Substitutions in a nanobody designed against flagellar protein FlgN

The nanobody covers a mostly helical surface of FlgN from Ignavibacteria, where a small hydrophobic patch lies among charged and polar side chains. All structures and effects on binding described here are computed by a predictive model rather than measured.

Target sequence: MSTKHLLASLKTQEANLSLLIDALDMQKQAIMKNDYTTLESAIGEEQKILRNVEREETARIKVVKELAQSFNLNLSANTLESLIDQGGKHFGSDLKELNAVRSSLRDKVKRIKSTNTQLKDVIDFSRNMIKETMMMLVGPNKRAIVNKRV

Starting nanobody: QVQLQESGGGLVQAGGSLRLSCAASGRIDRRMVFGWFRQAPGKEREFVAAISWGIDVTKYVDSVKGRFTISRDNSKNTVYLEMNSLKPEDTAVYYCGADDGRGGLSEEAEDYDYWGQGTQVTVSS

Predicted starting complex, target first:
Amino acid sequence: MSTKHLLASLKTQEANLSLLIDALDMQKQAIMKNDYTTLESAIGEEQKILRNVEREETARIKVVKELAQSFNLNLSANTLESLIDQGGKHFGSDLKELNAVRSSLRDKVKRIKSTNTQLKDVIDFSRNMIKETMMMLVGPNKRAIVNKRV
Amino acid sequence: QVQLQESGGGLVQAGGSLRLSCAASGRIDRRMVFGWFRQAPGKEREFVAAISWGIDVTKYVDSVKGRFTISRDNSKNTVYLEMNSLKPEDTAVYYCGADDGRGGLSEEAEDYDYWGQGTQVTVSS
Repeated sequence: MSTKHLLASLKTQEANLSLLIDALDMQKQAIMKNDYTTLESAIGEEQKILRNVEREETARIKVVKELAQSFNLNLSANTLESLIDQGGKHFGSDLKELNAVRSSLRDKVKRIKSTNTQLKDVIDFSRNMIKETMMMLVGPNKRAIVNKRV
Repeated sequence: QVQLQESGGGLVQAGGSLRLSCAASGRIDRRMVFGWFRQAPGKEREFVAAISWGIDVTKYVDSVKGRFTISRDNSKNTVYLEMNSLKPEDTAVYYCGADDGRGGLSEEAEDYDYWGQGTQVTVSS
């Protein structure tokens, strides 16, 4: 395994996370527009992308283990962070690019977490709007109607 | 500033198949949505299907669901409409549209900013 193999794996994961962000954004817009057909398709695409993310993460862990062995390192964890912290000098000039991709991956994870929070807020807002509308139509104490799922 | 060109229309007998292509040129953003619309003689332009450019999120009008498939090939900057089990009521000029990257698979023609010239599909009995 080489540094170039690790970089290629990380860039594939970077692309996967970008696609996941796009799918989550489409999901959010579909919820806001009550577009259940688009929502179903976006959730399906999201699941496919998550499988690719998981597959690539498994592959990256393998590459990290193999590089650690070739560097004669005993990593505290099979993570990119541990490999760079304990064996960074083995990468030479590639270390700059590795740190750039690591920073990009971190930024995309932050974006995904933020979008997931926004999705939760949009769902809660929609539930509350339905609940208020039902209260206006039916009256207080008919809360059983409110718990229907999408 | 995106330019669209449809191709693949023609005459086909009922039950037959056609594949339409929409070749895109210019700057294509991964967040753009591409849509197929159709207009039969004497009718309004109606939504057929849409797809996001960057991911495979799709939407179809009910009358074509299960018979038509929208797809994309990013390497060729092309969106396709595979039409199977064609019926005479599918006869129309088919138009490819694209939005300006706002997202959302809209069924409204006014939400699309760029349009092709159209391709004729004729389905005979």

Numbering is sequential along each chain and follows no antibody scheme. Initially, binder Ile55 and Val57 in CDR2 lie against the patch around target Met26. Binder Arg30, Asp56 and Lys59 form salt bridges with target Asp22, Lys48 and Asp35, respectively. Each round modifies the best design so far, called the parent sequence, and is compared with it.

Round 1 combines D56E, K59V, G103W and L105F, and predicted affinity is much lower. The variant has no reliable placement on FlgN. Valine cannot keep the salt bridge from Lys59 to target Asp35, and the new CDR3 aromatics may crowd target Met26 and Gln29, but these effects cannot be separated.

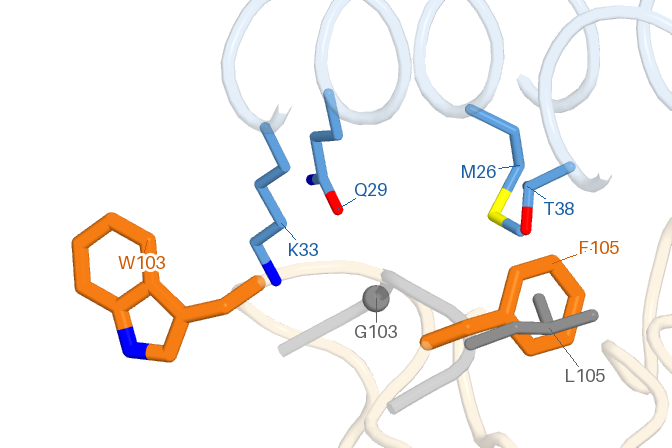
G103W and L105F are overlaid on the parent pose near target Met26, Gln29, Lys33 and Thr38, with old side chains gray, new ones orange and target residues blue. Here and below, any dashes link polar atoms that lie close in one sampled model; the text goes by what most predictions agree on, which may be fewer bonds.

In round 2, S52N and G104R sharply reduce predicted binding, leaving the pose uncertain. In the parent, Ser52 grazes target Met26 and the Gly104 backbone hydrogen-bonds to target Gln29. Larger side chains may not fit there.

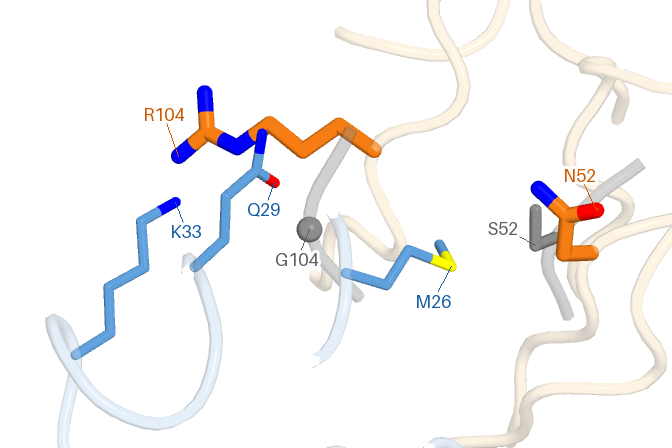
S52N and G104R are shown with target Met26, Gln29 and Lys33.

Round 3 tests G103L, and predicted affinity is higher. The glycine only brushes target Gln29, whereas Leu103 makes a backbone hydrogen bond to target Lys33. Because the bond involves backbone, leucine may act by favoring a suitable CDR3 conformation. G103L is carried forward.

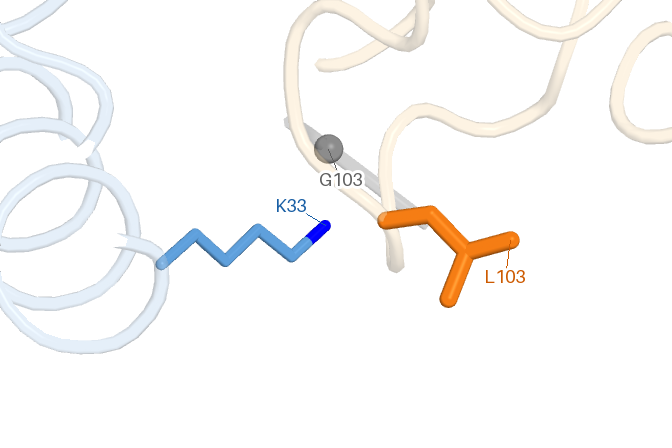
G103L is shown beside target Lys33, with the old binder overlaid on the new pose.

Round 4 introduces R31E, V57L, T58V and G101S, which greatly reduce predicted binding. No dependable complex emerges. R31E replaces a salt bridge to target Asp22 with likely repulsion, while V57L may disturb packing against target Met26, Ser41, Ala42 and Glu45.

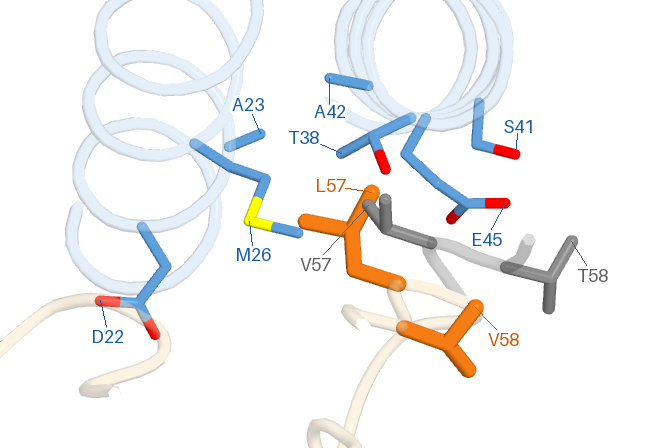
V57L and T58V appear with target residues including Met26, Ser41, Ala42 and Glu45.

With V33T, I55L, G101K and R102Y in round 5, predicted binding is improved. Leu55 covers the same target residues as isoleucine (Leu19, Asp22, Ala23, Met26 and Glu45), and the other new residues make no persistent contact. Binder Arg31 gains a salt bridge to target Asp25, and binder Lys59 a hydrogen bond to target Thr38. These may outweigh the contacts lost by binder Ser52, Val57 and Thr58. All four substitutions enter the parent sequence, with none individually credited.

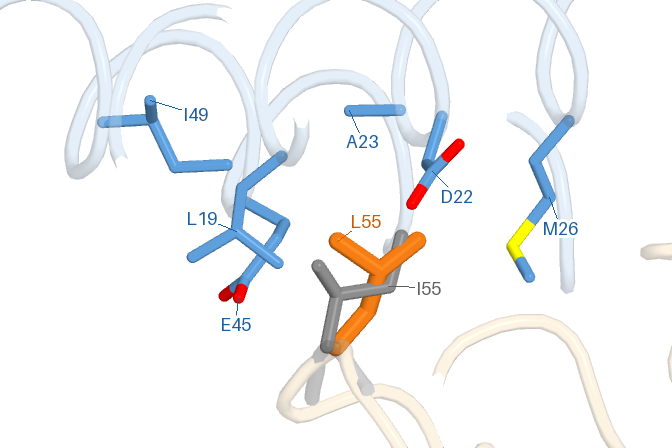
I55L is shown among target Leu19, Asp22, Ala23, Met26, Glu45 and Ile49.

Round 6 pairs D29S with D100T, and predicted affinity is higher. Neither position, in CDR1 and CDR3 respectively, touches FlgN consistently before or after, so contacts do not explain the gain. Removing negative charge may suit this acidic surface. Both substitutions are kept.

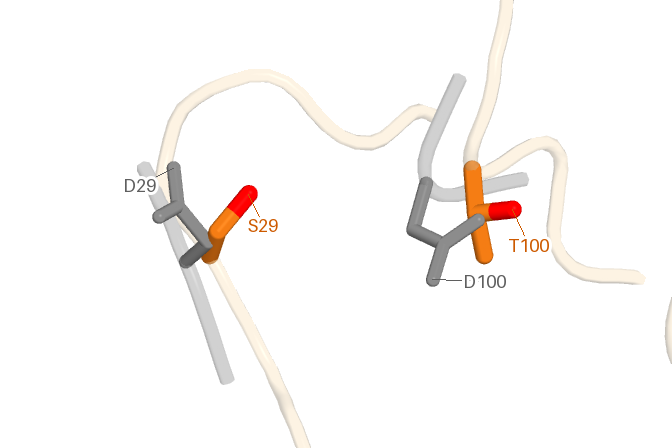
D29S and D100T are shown with no target residue close enough to draw.

L55R and L103M, in round 7, give far lower predicted affinity and no trustworthy pose. In the current parent, Leu103 rests on target Asp22, Asp25 and Met26, so both replaced leucines touch that methionine. Arginine may suit the hydrophobic patch poorly despite the nearby acids, although Met103 could also contribute.

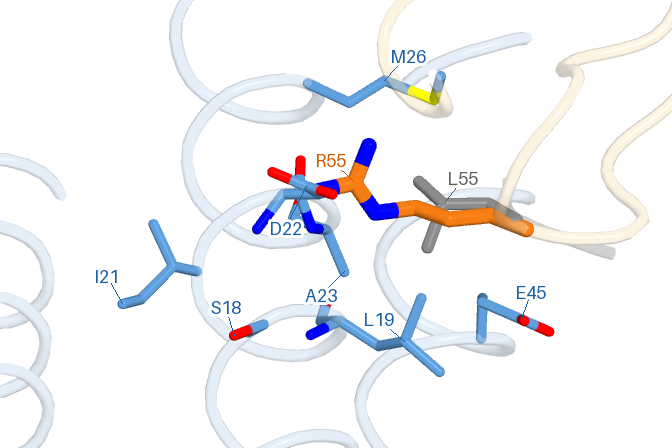
L55R is overlaid on the parent pose near target Leu19, Asp22, Ala23, Met26 and Glu45.

Round 8 makes R31W and L105V, and predicted binding is strongly reduced. The variant cannot be placed reliably. Tryptophan cannot reproduce the salt bridges from Arg31 to target Asp22 and Asp25, whereas Leu105 has only glancing contact with target Asp35 and Thr38 to lose.

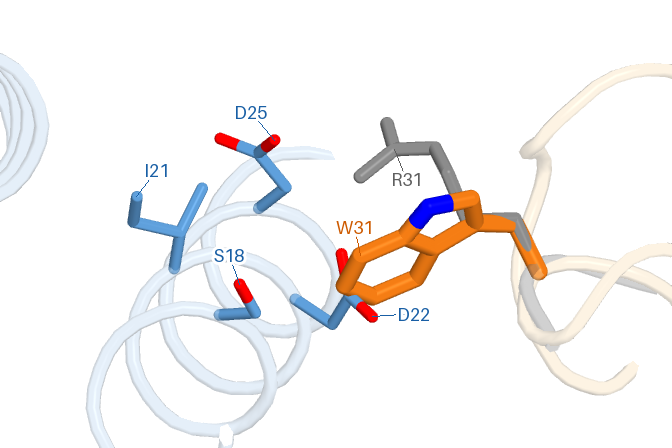
R31W is overlaid on the parent pose near target Ser18, Ile21, Asp22 and Asp25.

In round 9, V57F lowers predicted affinity. Phenylalanine keeps valine's contacts with target Met26 and Ser41 but loses Glu45, and binder Leu55 leaves target Leu19. The ring may displace CDR2, a cost that new CDR3 contacts with target Gln29 and Asp35 apparently do not offset.

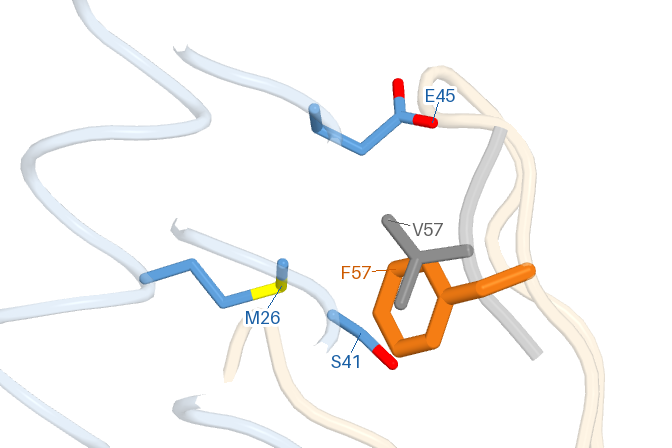
V57F appears with target Met26, Ser41 and Glu45.

Round 10 tests L55H alone, and predicted affinity is much lower. Leucine's packing around target Leu19, Ala23 and Met26 gives way to an unresolved pose. A polar, rigid ring seems a poor replacement for an aliphatic side chain on this patch.

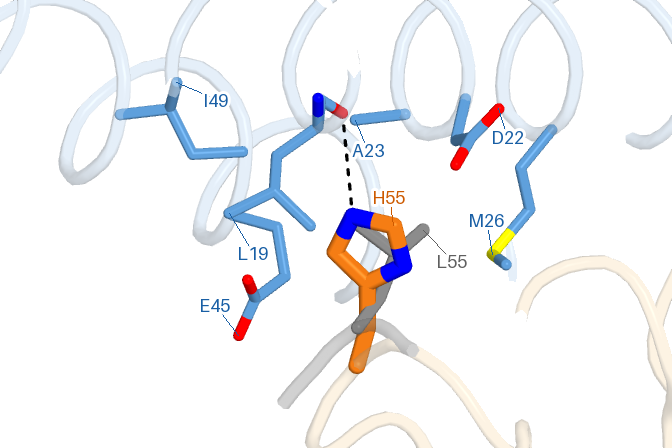
L55H is shown among target Leu19, Asp22, Ala23, Met26, Glu45 and Ile49.

Round 11 isolates L105V, which reduces predicted binding. Both side chains merely skim target Asp35 and Thr38, but binder Val57 loses contact with target Glu45, suggesting an indirect effect. The loss is milder than in round 8, implying that R31W adds to the damage there.

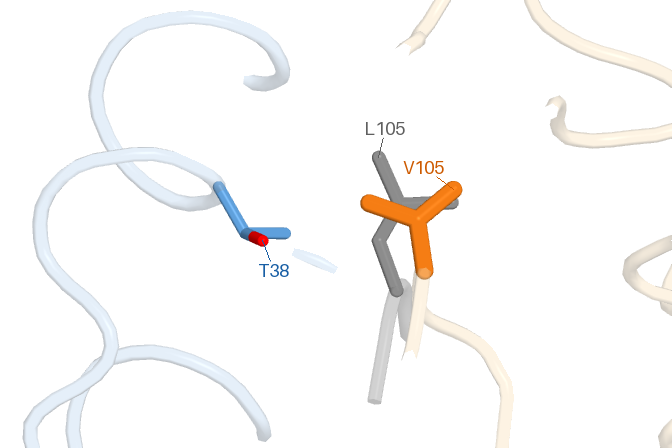
L105V appears beside target Thr38.

For L55I, D56E, Y102N and L105I in round 12, predicted affinity is lower. Positions 55 and 56 keep their contacts, but Asn102 lacks the packing that Tyr102 now makes against target Gln29 and Lys33, and binder Lys59 loses its hydrogen bond to target Thr38. Ile105 gains contact with target Met26 and Thr38, and the CDR2 contacts lost in round 5 return, evidently without compensating.

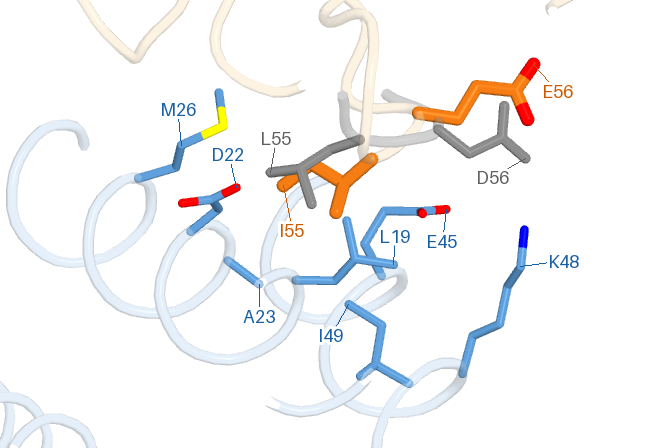
L55I and D56E are shown with target residues including Leu19, Met26, Glu45 and Lys48.

Round 13 combines L55Y and D111S, and predicted binding is severely reduced, with no settled pose. Tyrosine may be too large for the leucine site, and serine gives up the salt bridge from Asp111 to target Lys33. Either could be responsible.

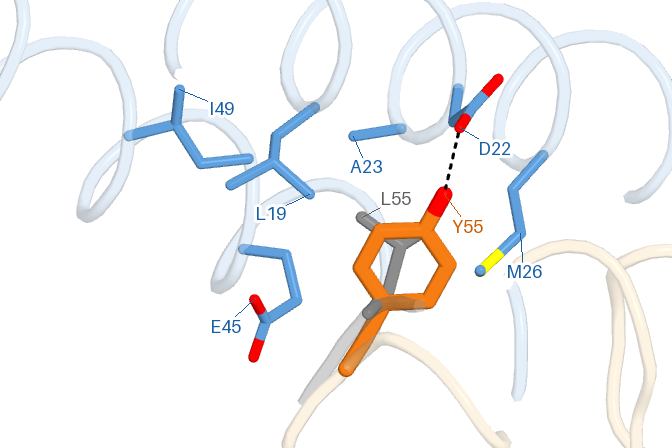
L55Y is shown among target Leu19, Asp22, Ala23, Met26, Glu45 and Ile49.

In round 14, V57T and L103H make predicted affinity far lower, and the binding geometry becomes uncertain. Both parent residues touch target Met26, so making them more polar probably weakens the hydrophobic cover over it.

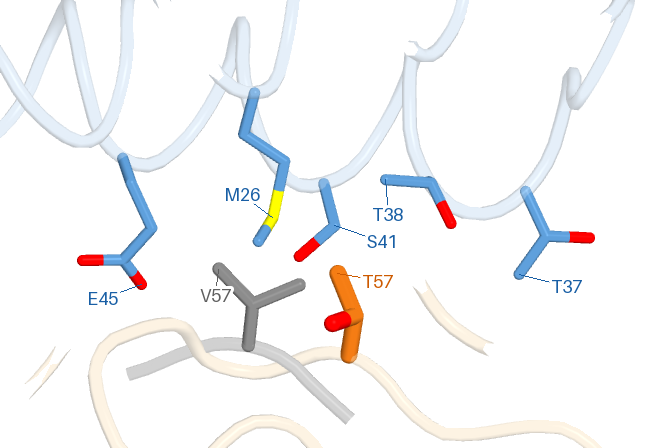
V57T appears with target Met26, Thr37, Thr38, Ser41 and Glu45.

Round 15 introduces Y102P and L103W, and predicted binding is greatly reduced. Trp103 retains leucine's contacts and reaches target Gln29, and both new residues form backbone hydrogen bonds with target Lys33. However, the Tyr102 packing disappears, binder Arg31 loses target Asp22, and binder Leu55 and Asp56 lose their packing and hydrogen bond with target Glu45. Local gains in CDR3 seem to come at the expense of the other loops.

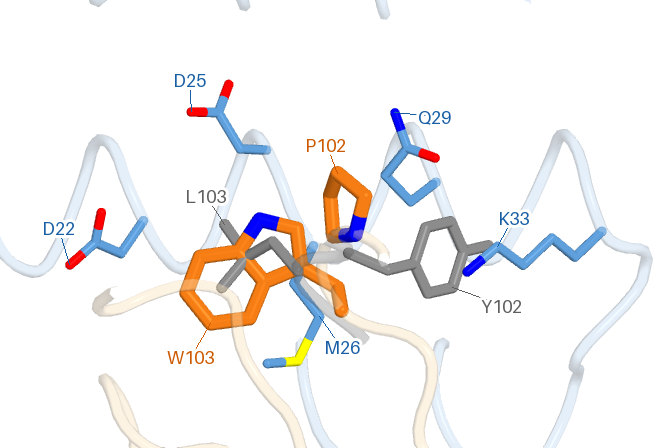
Y102P and L103W are shown with target Asp22, Asp25, Met26, Gln29 and Lys33.

R30Y, D56R, K59Y and Y102H, in round 16, yield much lower predicted affinity and no credible placement. The tyrosines remove the charges that pair with target Asp22 and Asp35. Arg56 might relieve the repulsion between Asp56 and target Glu45, but any such benefit is hidden in this combination.

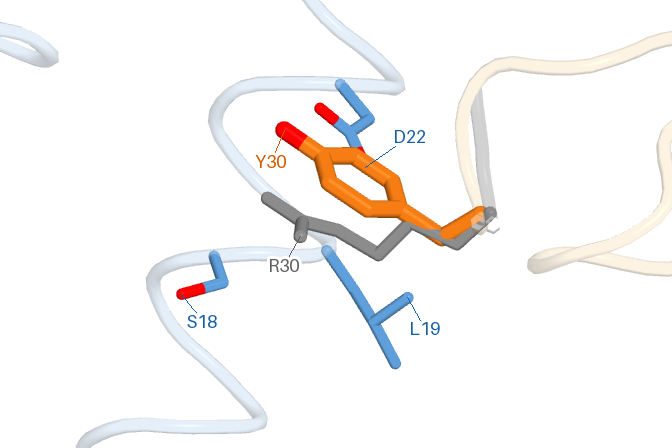
R30Y is overlaid on the parent pose near target Ser18, Leu19 and Asp22.

Round 17 makes G54T, D56Y, K59F and D111H, and predicted binding is sharply reduced. The pose is undetermined. Losing the salt bridges from Lys59 to target Asp35 and from Asp111 to target Lys33 is a plausible cause, as is added bulk on either side of binder Leu55.

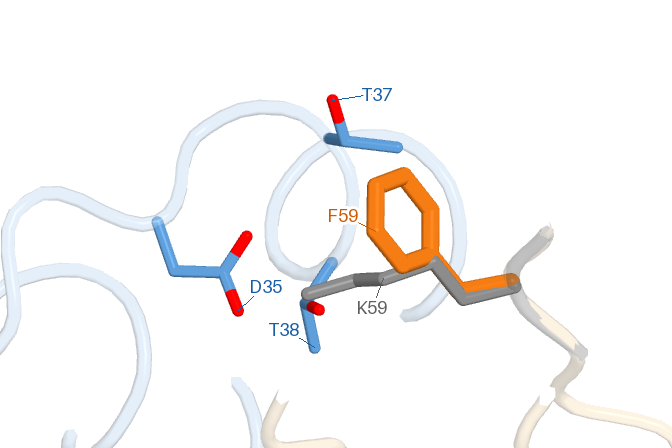
K59F is overlaid on the parent pose near target Asp35, Thr37 and Thr38.

The best design is that of round 6, carrying D29S, V33T, I55L, D100T, G101K, R102Y and G103L. Its predicted affinity is much higher than that of the starting nanobody, and its interface is modelled with moderate confidence.

Final nanobody: QVQLQESGGGLVQAGGSLRLSCAASGRISRRMTFGWFRQAPGKEREFVAAISWGLDVTKYVDSVKGRFTISRDNSKNTVYLEMNSLKPEDTAVYYCGADTKYLGLSEEAEDYDYWGQGTQVTVSS

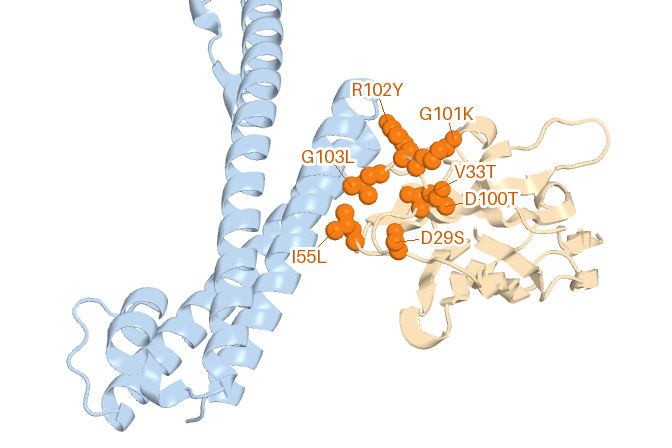
The final complex is shown with FlgN pale blue, the nanobody pale orange and side chains that differ from the start as orange spheres.

On this target, the predictions favor aliphatic side chains of modest size around Met26, supplied by binder Leu55, Val57 and Leu103. Complementary charges surround them: binder Arg30 and Arg31 pair with target Asp22, Arg31 also with target Asp25, binder Lys59 with target Asp35, and binder Asp111 with target Lys33. Binder Tyr102 adds aromatic packing against target Gln29 and Lys33, and binder Asp56 a backbone hydrogen bond to target Glu45. Neutral residues at binder positions 29 and 100 are favored as a pair.

The clearest things to avoid in the binder, each tested alone, are histidine at 55, phenylalanine at 57 and valine at 105. Combined substitutions argue less directly against removing the salt bridges or placing bulky or polar residues around target Met26. Extra contacts in one loop are not favored when they cost established contacts in another.